# Mutating a minibinder against an SseB domain protein

The target was the SseB protein N-terminal domain-containing protein from Leifsonia.

Target sequence: MPLSEKVTDYTATVLKNDVVTYTRVLRLTTESGHTAFLAFEPTPRAAWLEVTASYTNVFLPSDEFDRTYHLLQTESPVYLTAINFIGLRAYNLSTGPELPGEGPGDEDALVELAARIREQVTGPQD

Starting binder: MSIREELIEFLFENKEKFFDEFDLNSEDSIDRVIILLIYQIKQMSEERLREVYKKFKELLKSQ

This is the structural model for those sequences.
């Protein structure tokens, strides 16, 4: 199931107990009212992504919390994108639709091809 | 053309068919999903890509 929506609210919780392994959670609300829980834990788990129509759970390494929280605090807009279908699982937070490798010094031929194809298919006169 | 390039082209050519029923109605939301998929495609083996490509073709055919 794919999801890609603007994040409209976020809250952070710091916790420690004997029941769960994660110690920080970011709760995101998106523009459609979808809720995402980003749970940060020291050891990666195999079932790290669940995406449904109403909620998303993401389990992330603990060392990604500061970067993730900083992005939410300092940027607007922020978009949550998550994929869990056909055996593919992926998640990100982004401030815009940037192709991979569009940063300085990246000359990936695959990214250049993707950009050309995207432009051809989504052009104003197609 | 490599299989990676074919799959990326296939995704963009059929993006509305793949994602219209998931309420991804803005072109930006669909493009963000495809961009995330491209990150995955860059790192897959060719055998994995063929499996994924087959699954996308099956997805188009399912009613």
């Amino acid at each position: 199931m794919p999801l890609s929506e603007k994040v409209t609210d976020y809250t952070a919780t710091v916790l420690k107990n004997d029941v769960v392994t994660y110690t920080r959670v970011l709760r995101l609300t998106t523009e459609s009212g979808h809720t995402a829980f980003l749970a940060f834990e020291p050891t990666p788990r195999a079932a790290w992504l669940e995406v449904t129509a109403s909620y998303t759970n993401v389990f992330l390494p603990s060392d990604e919390f500061d970067r993730t929280y900083h992005l939410l605090q300092t940027e607007s807009p922020v978009y949550l994108t998550a994929i869990n279908f056909i055996g593919l699982r992926a998640y990100n937070l982004s401030t815009g639709p940037e192709l991979p490798g569009e940063g300085p010094g990246d000359e990936d031929a695959l990214v250049e091809l993707a950009a050309r194809i995207r432009e051809q298919v989504t052009g104003p006169q197609d | 053309m490599s299989i990676r390039e074919e799959l990326i082209e296939f995704l963009f050519e059929n993006k509305e068919k793949f994602f219209d029923e998931f309420d991804l109605n803005s072109e930006d939301s669909i493009d963000r999903v495809i961009i995330l998929l491209i990150y995955q495609i860059k790192q897959m083996s060719e055998e994995r890509l063929r499996e994924v490509y087959k699954k996308f073709k099956e997805l188009l055919k399912s009613q």

All structures and binding effects here were computed, and only experiments could confirm them.

## Step 1

The binder's serine 29 was changed to alanine and isoleucine 41 to phenylalanine, both in helix 2. Ser29 had grazed target Ser4, while Ile41 had no stable target contact.

Predicted binding was stronger, and this became the current lead. The contacts stayed as they were and did not explain the gain, though alanine may have steadied the helix.

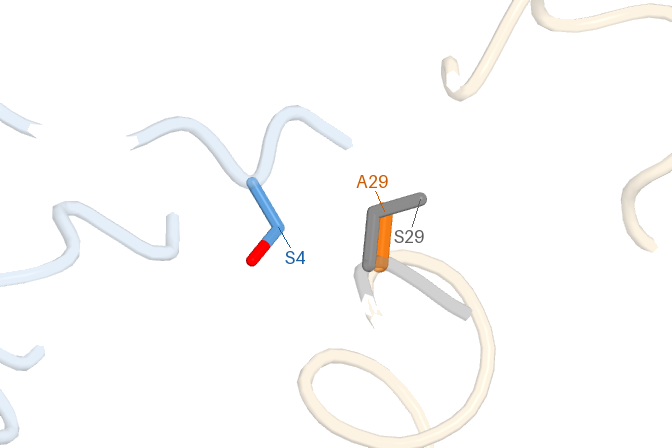
Serine 29 to alanine beside target Ser4, with the old side chain gray, the new one orange and target residues blue. Each close-up shows one of several predicted models, with close polar atoms joined by dashes; some don't hold up in repeat predictions, and the text doesn't count them.

## Step 2

Helix 2 took two mutations, isoleucine 35 to valine and leucine 37 to phenylalanine. Ile35 had rested on target Leu99 and Pro100, and Leu37 on target Ile83.

Predicted binding was about the same, so neither was kept. Val35 met target Glu98 and Leu99, and Phe37 reached target Ile83, Phe85 and Leu88. Contacts lost by binder Leu24 and Val33 may have offset the ring's wider coverage.

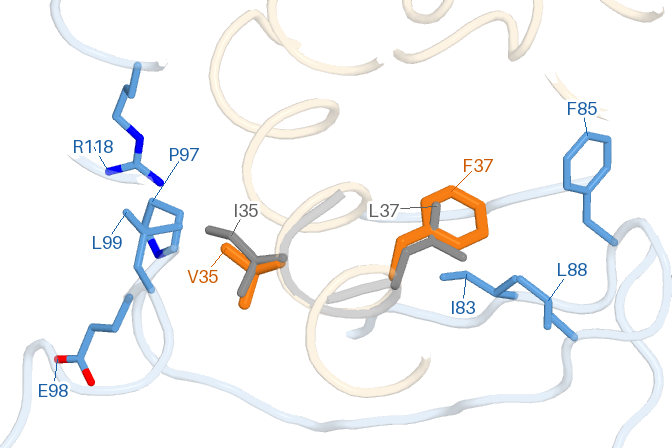
Isoleucine 35 to valine and leucine 37 to phenylalanine near target Ile83, Phe85, Leu88 and Leu99.

## Step 3

This step changed aspartate 31 to glutamate, isoleucine 35 to leucine and leucine 36 to tyrosine, all in helix 2. Asp31 had formed a salt bridge with target Arg118, and Ile35 had touched target Leu99 and Pro100. Leu36 had nestled among the target's strand residues Thr81, Ile83, Ala90, Tyr91 and Asn92.

The variant was expected to be a far weaker binder and was dropped. It could not be placed reliably on the target. A bulky, polar tyrosine may not have fitted Leu36's site, but this was not tested alone.

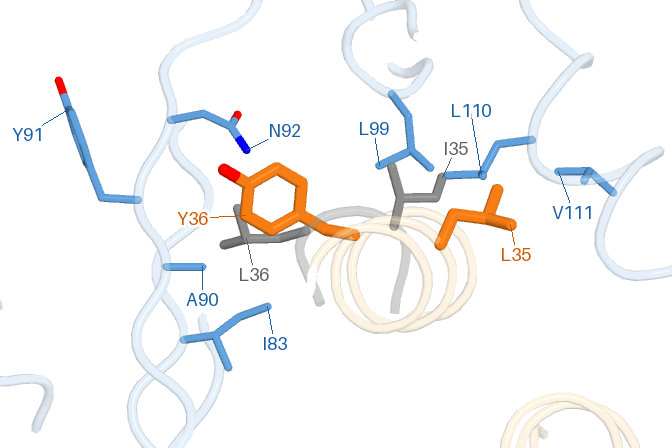
Leucine 36 to tyrosine and isoleucine 35 to leucine near target Ile83, Ala90, Asn92 and Leu99.

## Step 4

The mutations were phenylalanine 12 to leucine, isoleucine 30 to methionine and lysine 55 to glutamate, one per helix. Phe12 had lain against target Ile117 and Arg118, and Ile30 had no lasting contact. Lys55 had touched target Ile86 and hydrogen-bonded to its backbone.

Predicted binding was stronger, making this the current lead. The binder shifted, Leu12 only brushed target Leu113 and Gln120, and Met30 made no contact. Glu55 still touched target Ile86, without the hydrogen bond, and binder Glu5, Glu9 and Leu24 lost contacts. This sparser interface did not account for the gain.

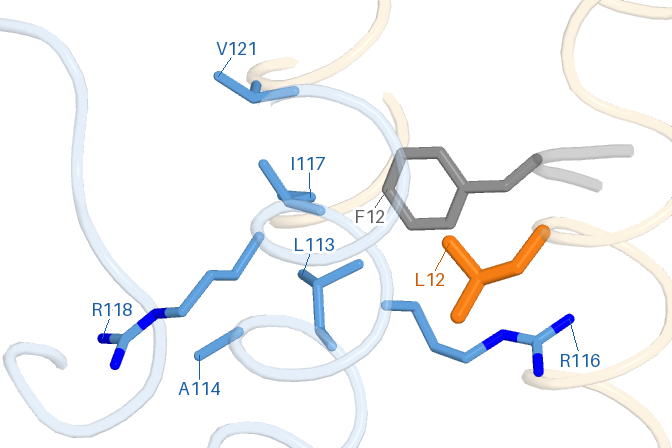
Phenylalanine 12 to leucine near target Leu113, Ile117 and Arg118.

## Step 5

Next came glutamate 9 to aspartate and leucine 12 to methionine in helix 1, with arginine 32 to tyrosine in helix 2. Glu9 had no stable contact, and Leu12 had skimmed target Leu113 and Gln120. Arg32 had hydrogen-bonded to target Ser4 and leaned on Tyr79.

Predicted binding was much weaker, and the current lead stayed. Asp9 and Met12 held no contacts. Tyr32 spread over target Tyr79, Thr81, Ser94, Gly96 and Pro97, but extra packing may not have replaced the lost hydrogen bond and positive charge.

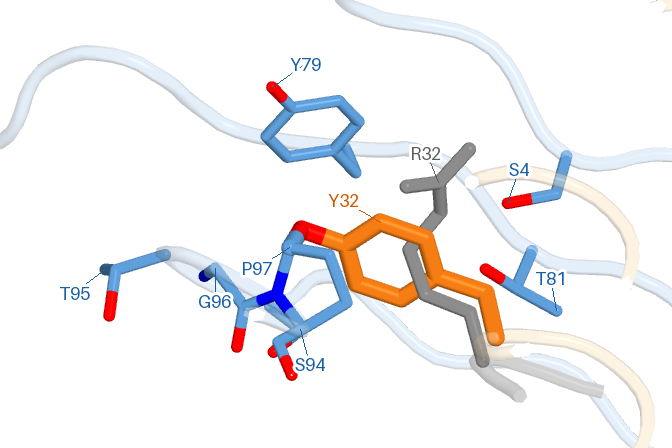
Arginine 32 to tyrosine near target Ser4, Tyr79 and Pro97.

## Step 6

The binder's leucine 12 went back to phenylalanine, alongside valine 52 to alanine in helix 3. Leu12 had lightly touched target Leu113 and Gln120, and Val52 had rested on target Leu88.

Predicted binding hardly moved, and both were set aside. The binder shifted, Phe12 met target Ala114, Ile117 and Arg118, and binder Glu5 and Glu9 regained contacts. Ala52 lost target Leu88 and only grazed Ile86, so gains and losses may have cancelled.

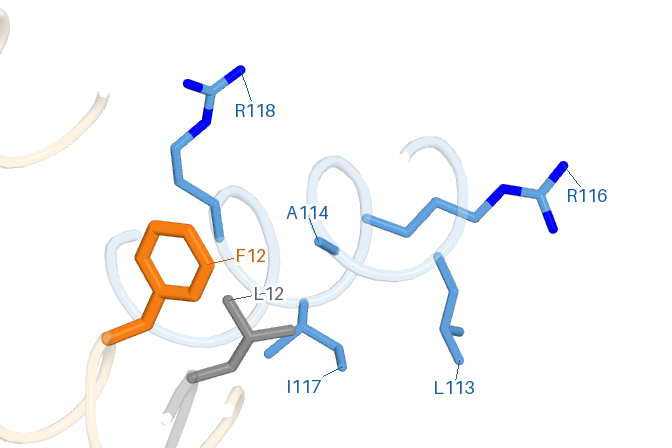
Leucine 12 to phenylalanine near target Ala114, Ile117 and Arg118.

## Step 7

Glutamate 21 to valine in helix 1 was paired with leucine 59 to valine in helix 3. Glu21 had no persistent contact, while Leu59 had sat against target Phe85.

This design was expected to be a stronger binder and became the current lead. Val21 brushed target Met1, Val59 kept Phe85, and binder Lys42 gained a salt bridge with target Asp106. Valine may have suited this hydrophobic edge better than a charged glutamate, though neither mutation was isolated.

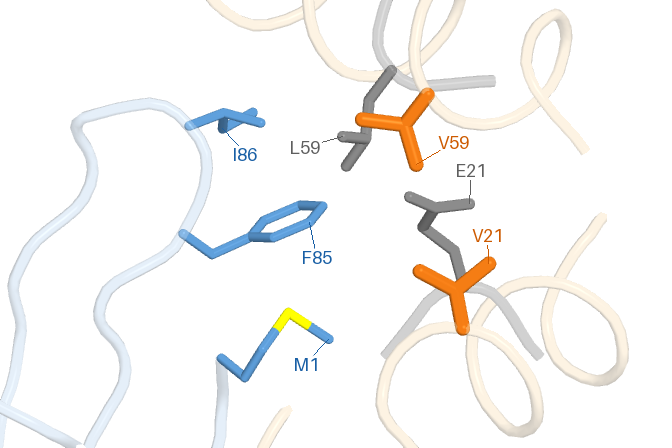
Leucine 59 to valine and glutamate 21 to valine near target Met1, Phe85 and Ile86.

## Step 8

In helix 2, the mutations were arginine 32 to serine and tyrosine 39 to phenylalanine. Arg32 had bonded to target Ser4 and lain along Tyr79 and Pro97. Tyr39 had grazed target Asp106 and Leu110.

Predicted binding became far weaker, and the pair was discarded. Phe39 reached target Pro100, but Ser32 only skimmed target Ser4, Thr81 and Pro97. Serine was probably too short to supply arginine's hydrogen bond or packing.

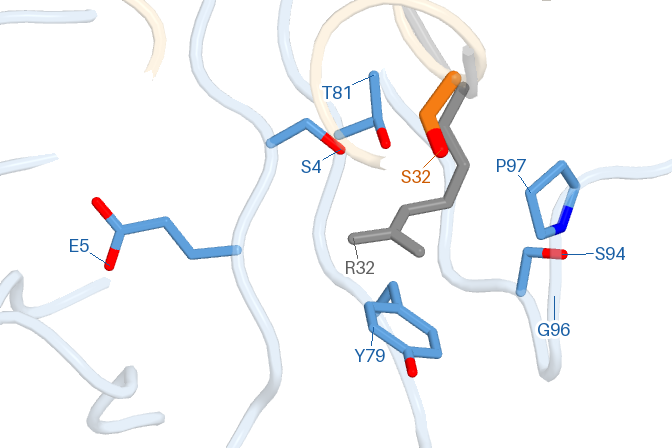
Arginine 32 to serine near target Ser4, Tyr79 and Pro97.

## Step 9

This step combined leucine 24 to alanine, in the binder's first loop, with lysine 42 to arginine in helix 2. Leu24 had brushed target Pro2 and Ser4, and Lys42 had paired with target Asp106.

The result was expected to be a much weaker binder and was not kept. Ala24 left the target, but Arg42 held the salt bridge and added target Leu110, while binder Asp31 reached target Val121. These contacts explained little; Leu24 may have supported the binder's own fold.

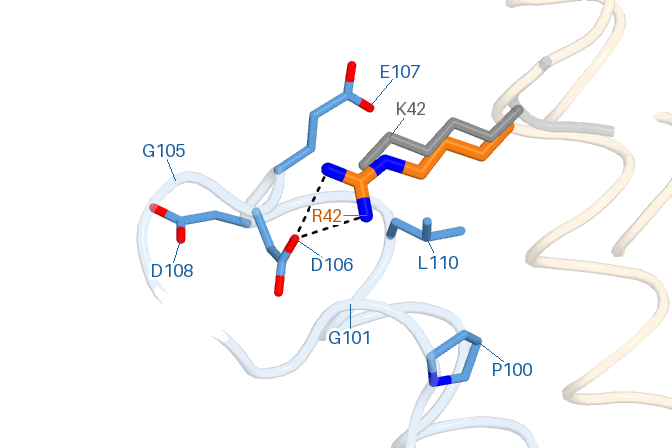
Lysine 42 to arginine near target Asp106 and Leu110.

## Step 10

Aspartate 23 to asparagine in the loop accompanied leucine 37 to methionine and glutamine 40 to leucine in helix 2. Asp23 had no stable contact, Leu37 had touched target Ile83, and Gln40 target Ala90.

With predicted binding essentially unchanged, the current lead stood. Asn23 stayed free, Met37 kept Ile83, and Leu40 touched target Arg89 as well as Ala90. Similarly sized side chains apparently served equally well.

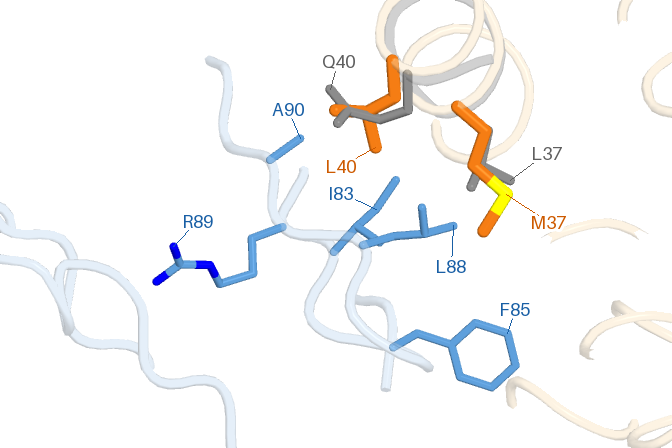
Glutamine 40 to leucine and leucine 37 to methionine near target Ile83, Arg89 and Ala90.

## Step 11

Helix 1 received glutamate 9 to methionine and phenylalanine 18 to tyrosine. In the current lead, Glu9 had formed a salt bridge with target Arg116, and Phe18 had no lasting contact.

Predicted binding stayed level, and neither was adopted. Neither new residue engaged the target, and binder Leu12 lost a contact with target Ile117. The salt bridge therefore seemed dispensable.

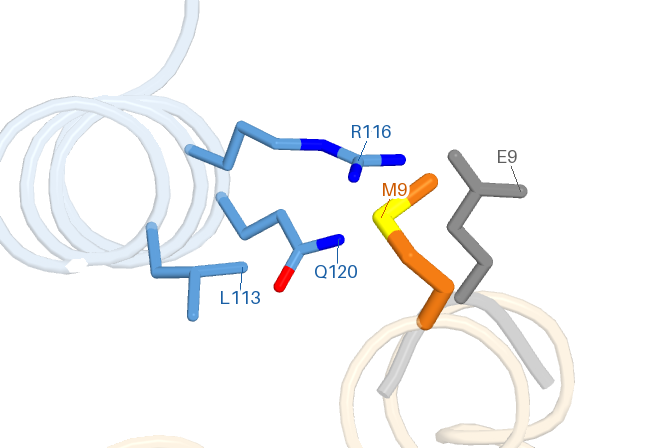
Glutamate 9 to methionine near target Leu113, Arg116 and Gln120.

## Step 12

The mutations were glutamate 9 to aspartate, isoleucine 38 to arginine and arginine 48 to leucine, one per helix. Glu9 had paired with target Arg116, Ile38 had grazed target Leu113, and Arg48 had brushed target Gly87 and Leu88.

Predicted binding was weaker, so all were dropped. Asp9 kept the salt bridge, Arg38 leaned on Leu113, and Leu48 lost contact. Binder Gln40 gained a hydrogen bond to the target's Arg89 backbone, while Ile35 lost target Glu98. Placing a charge against hydrophobic Leu113 may have been costly.

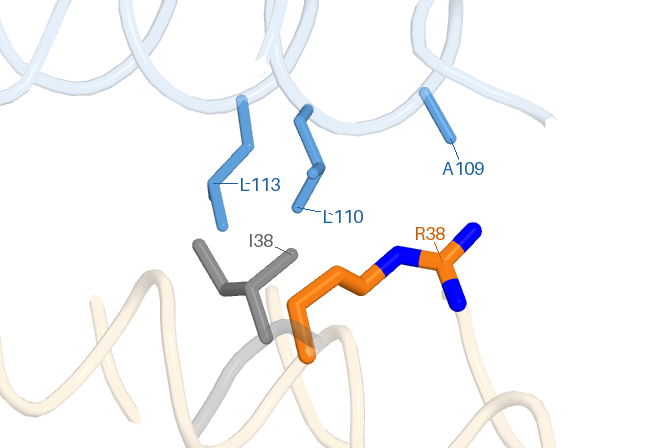
Isoleucine 38 to arginine near target Ala109, Leu110 and Leu113.

## Step 13

Aspartate 28 to glutamate and glutamine 40 to leucine in helix 2 joined valine 59 to threonine in helix 3. Asp28 had no stable contact, Gln40 had touched target Ala90, and Val59 target Phe85.

The variant was expected to be a comparable binder and was not carried forward. The new residues matched the old contacts, threonine probably by mimicking valine's shape. Binder Lys42 lost its salt bridge at no evident cost.

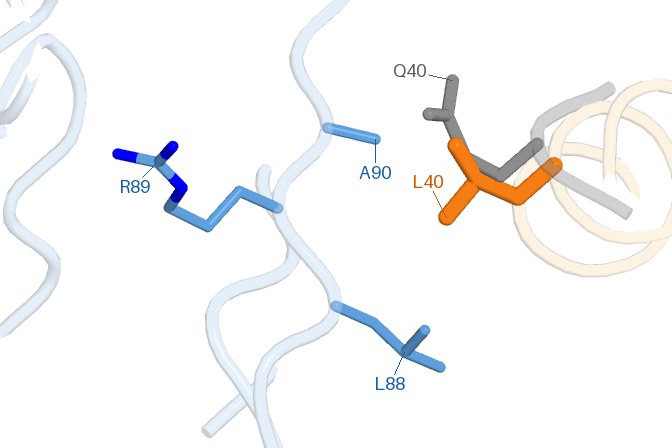
Glutamine 40 to leucine near target Leu88, Arg89 and Ala90.

## Step 14

This step tried phenylalanine 19 to lysine in helix 1 and tyrosine 39 to serine in helix 2. Phe19 had no persistent contact, and Tyr39 had skimmed target Asp106 and Leu110.

Little changed in predicted binding, and the current lead remained. Lys19 stayed clear and Ser39 grazed target Leu99, while binder Ile35 lost target Glu98 and Lys42 its salt bridge. Neither aromatic ring appeared essential.

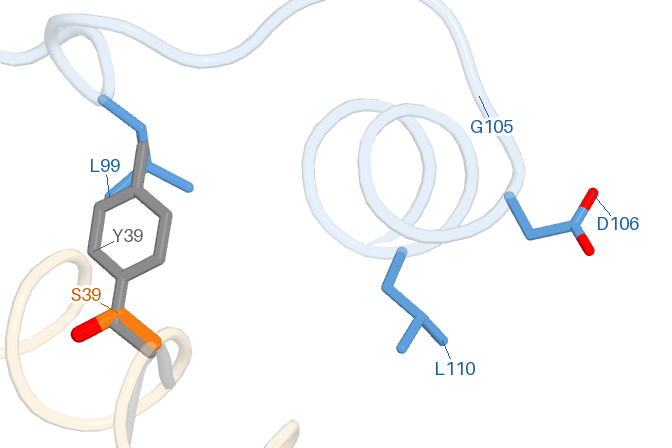
Tyrosine 39 to serine near target Leu99, Asp106 and Leu110.

## Step 15

Glutamate 5 to phenylalanine in helix 1 came with alanine 29 to tyrosine in helix 2. Glu5 had no stable contact, and Ala29 had sat against target Ser4.

Predicted binding was far weaker, and both were rejected. Phe5 found no partner, while Tyr29 touched target Ser4, Glu5 and Tyr79 and hydrogen-bonded to target Glu31. However, binder Arg32 lost its bond to Ser4, and Ile35 and Lys42 lost contacts too. The large ring may have crowded Arg32.

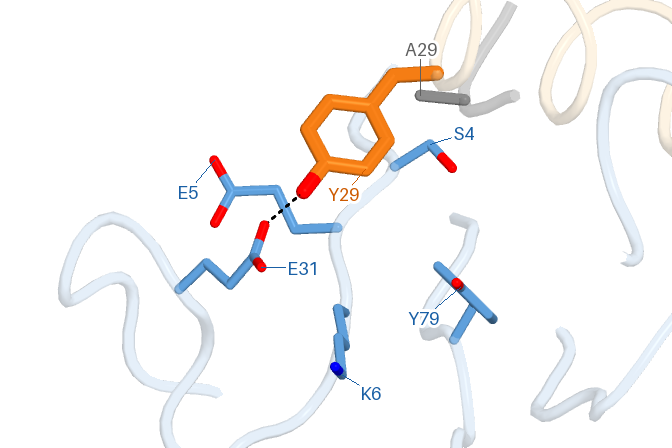
Alanine 29 to tyrosine near target Ser4, Glu5, Glu31 and Tyr79.

## Step 16

The binder took glutamate 9 to aspartate, leucine 24 to phenylalanine and arginine 32 to methionine. Glu9 had paired with target Arg116, and Leu24 had brushed target Pro2 and Ser4. Arg32 had bonded to target Ser4 and lain along Tyr79 and Pro97.

This was expected to be a far weaker binder and was dropped. The binder shifted, Asp9 switched to target Arg118, Phe24 met target Pro2, and Arg48 bonded to the target's Gly87 backbone. Met32 covered target Tyr79, Ser94, Gly96 and Pro97 but lacked the Ser4 hydrogen bond, again suggesting that packing could not replace arginine's polar tip.

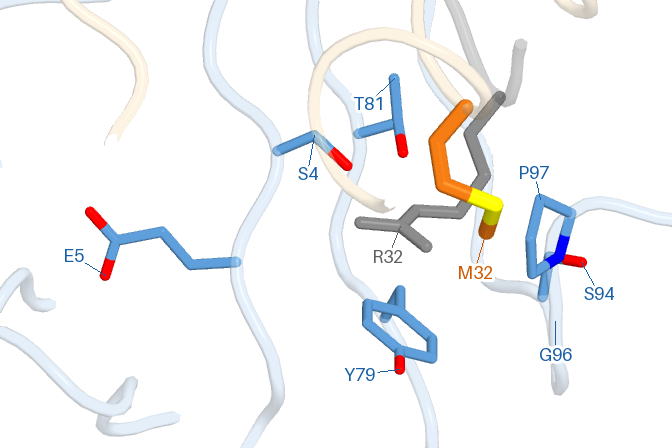
Arginine 32 to methionine near target Ser4, Tyr79 and Pro97.

## What the predictions favored

The best design came from step 7 and carried Leu12, Val21, Ala29, Met30, Phe41, Glu55 and Val59. Its interface was modelled with confidence, and its predicted binding was far stronger than the starting design's.

Final binder: MSIREELIEFLLENKEKFFDVFDLNSEDAMDRVIILLIYQFKQMSEERLREVYKEFKEVLKSQ

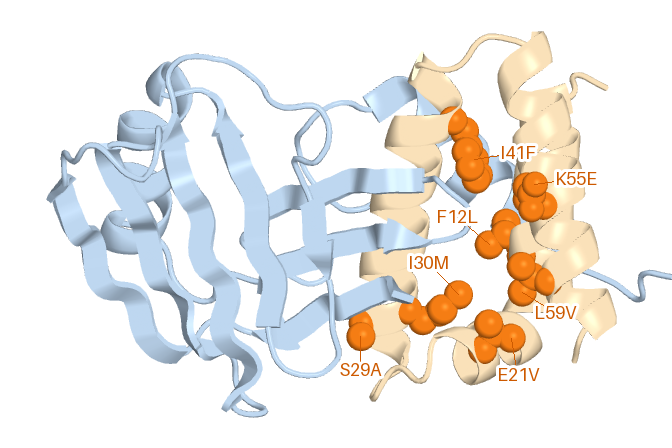
The final complex, with the target pale blue, the binder pale orange and side chains that differ from the start as orange spheres.

The predictions favored hydrophobic side chains against the target's strands. Binder Leu36 sat among target Thr81, Ile83, Ala90, Tyr91 and Asn92, with binder Val33 and Leu37 also on Ile83. Binder Phe22, Val52, Phe56 and Val59 covered the patch of target Phe85, Ile86 and Leu88, and binder Ile35 met target Glu98 and Leu99.

They also favored arginine at binder position 32, hydrogen-bonded to target Ser4, with a small residue at 29. Every design lacking that bond had much weaker predicted binding, though each carried several mutations. The salt bridges from binder Glu9 and Lys42 seemed optional, and positions 37, 39, 40 and 59 tolerated substitution.

On the same mixed evidence, the predictions argued against replacing binder Arg32 or Leu24, and against tyrosine at 29 or 36, arginine at 38 and aspartate at 9. Added contacts were no reliable sign of stronger predicted binding.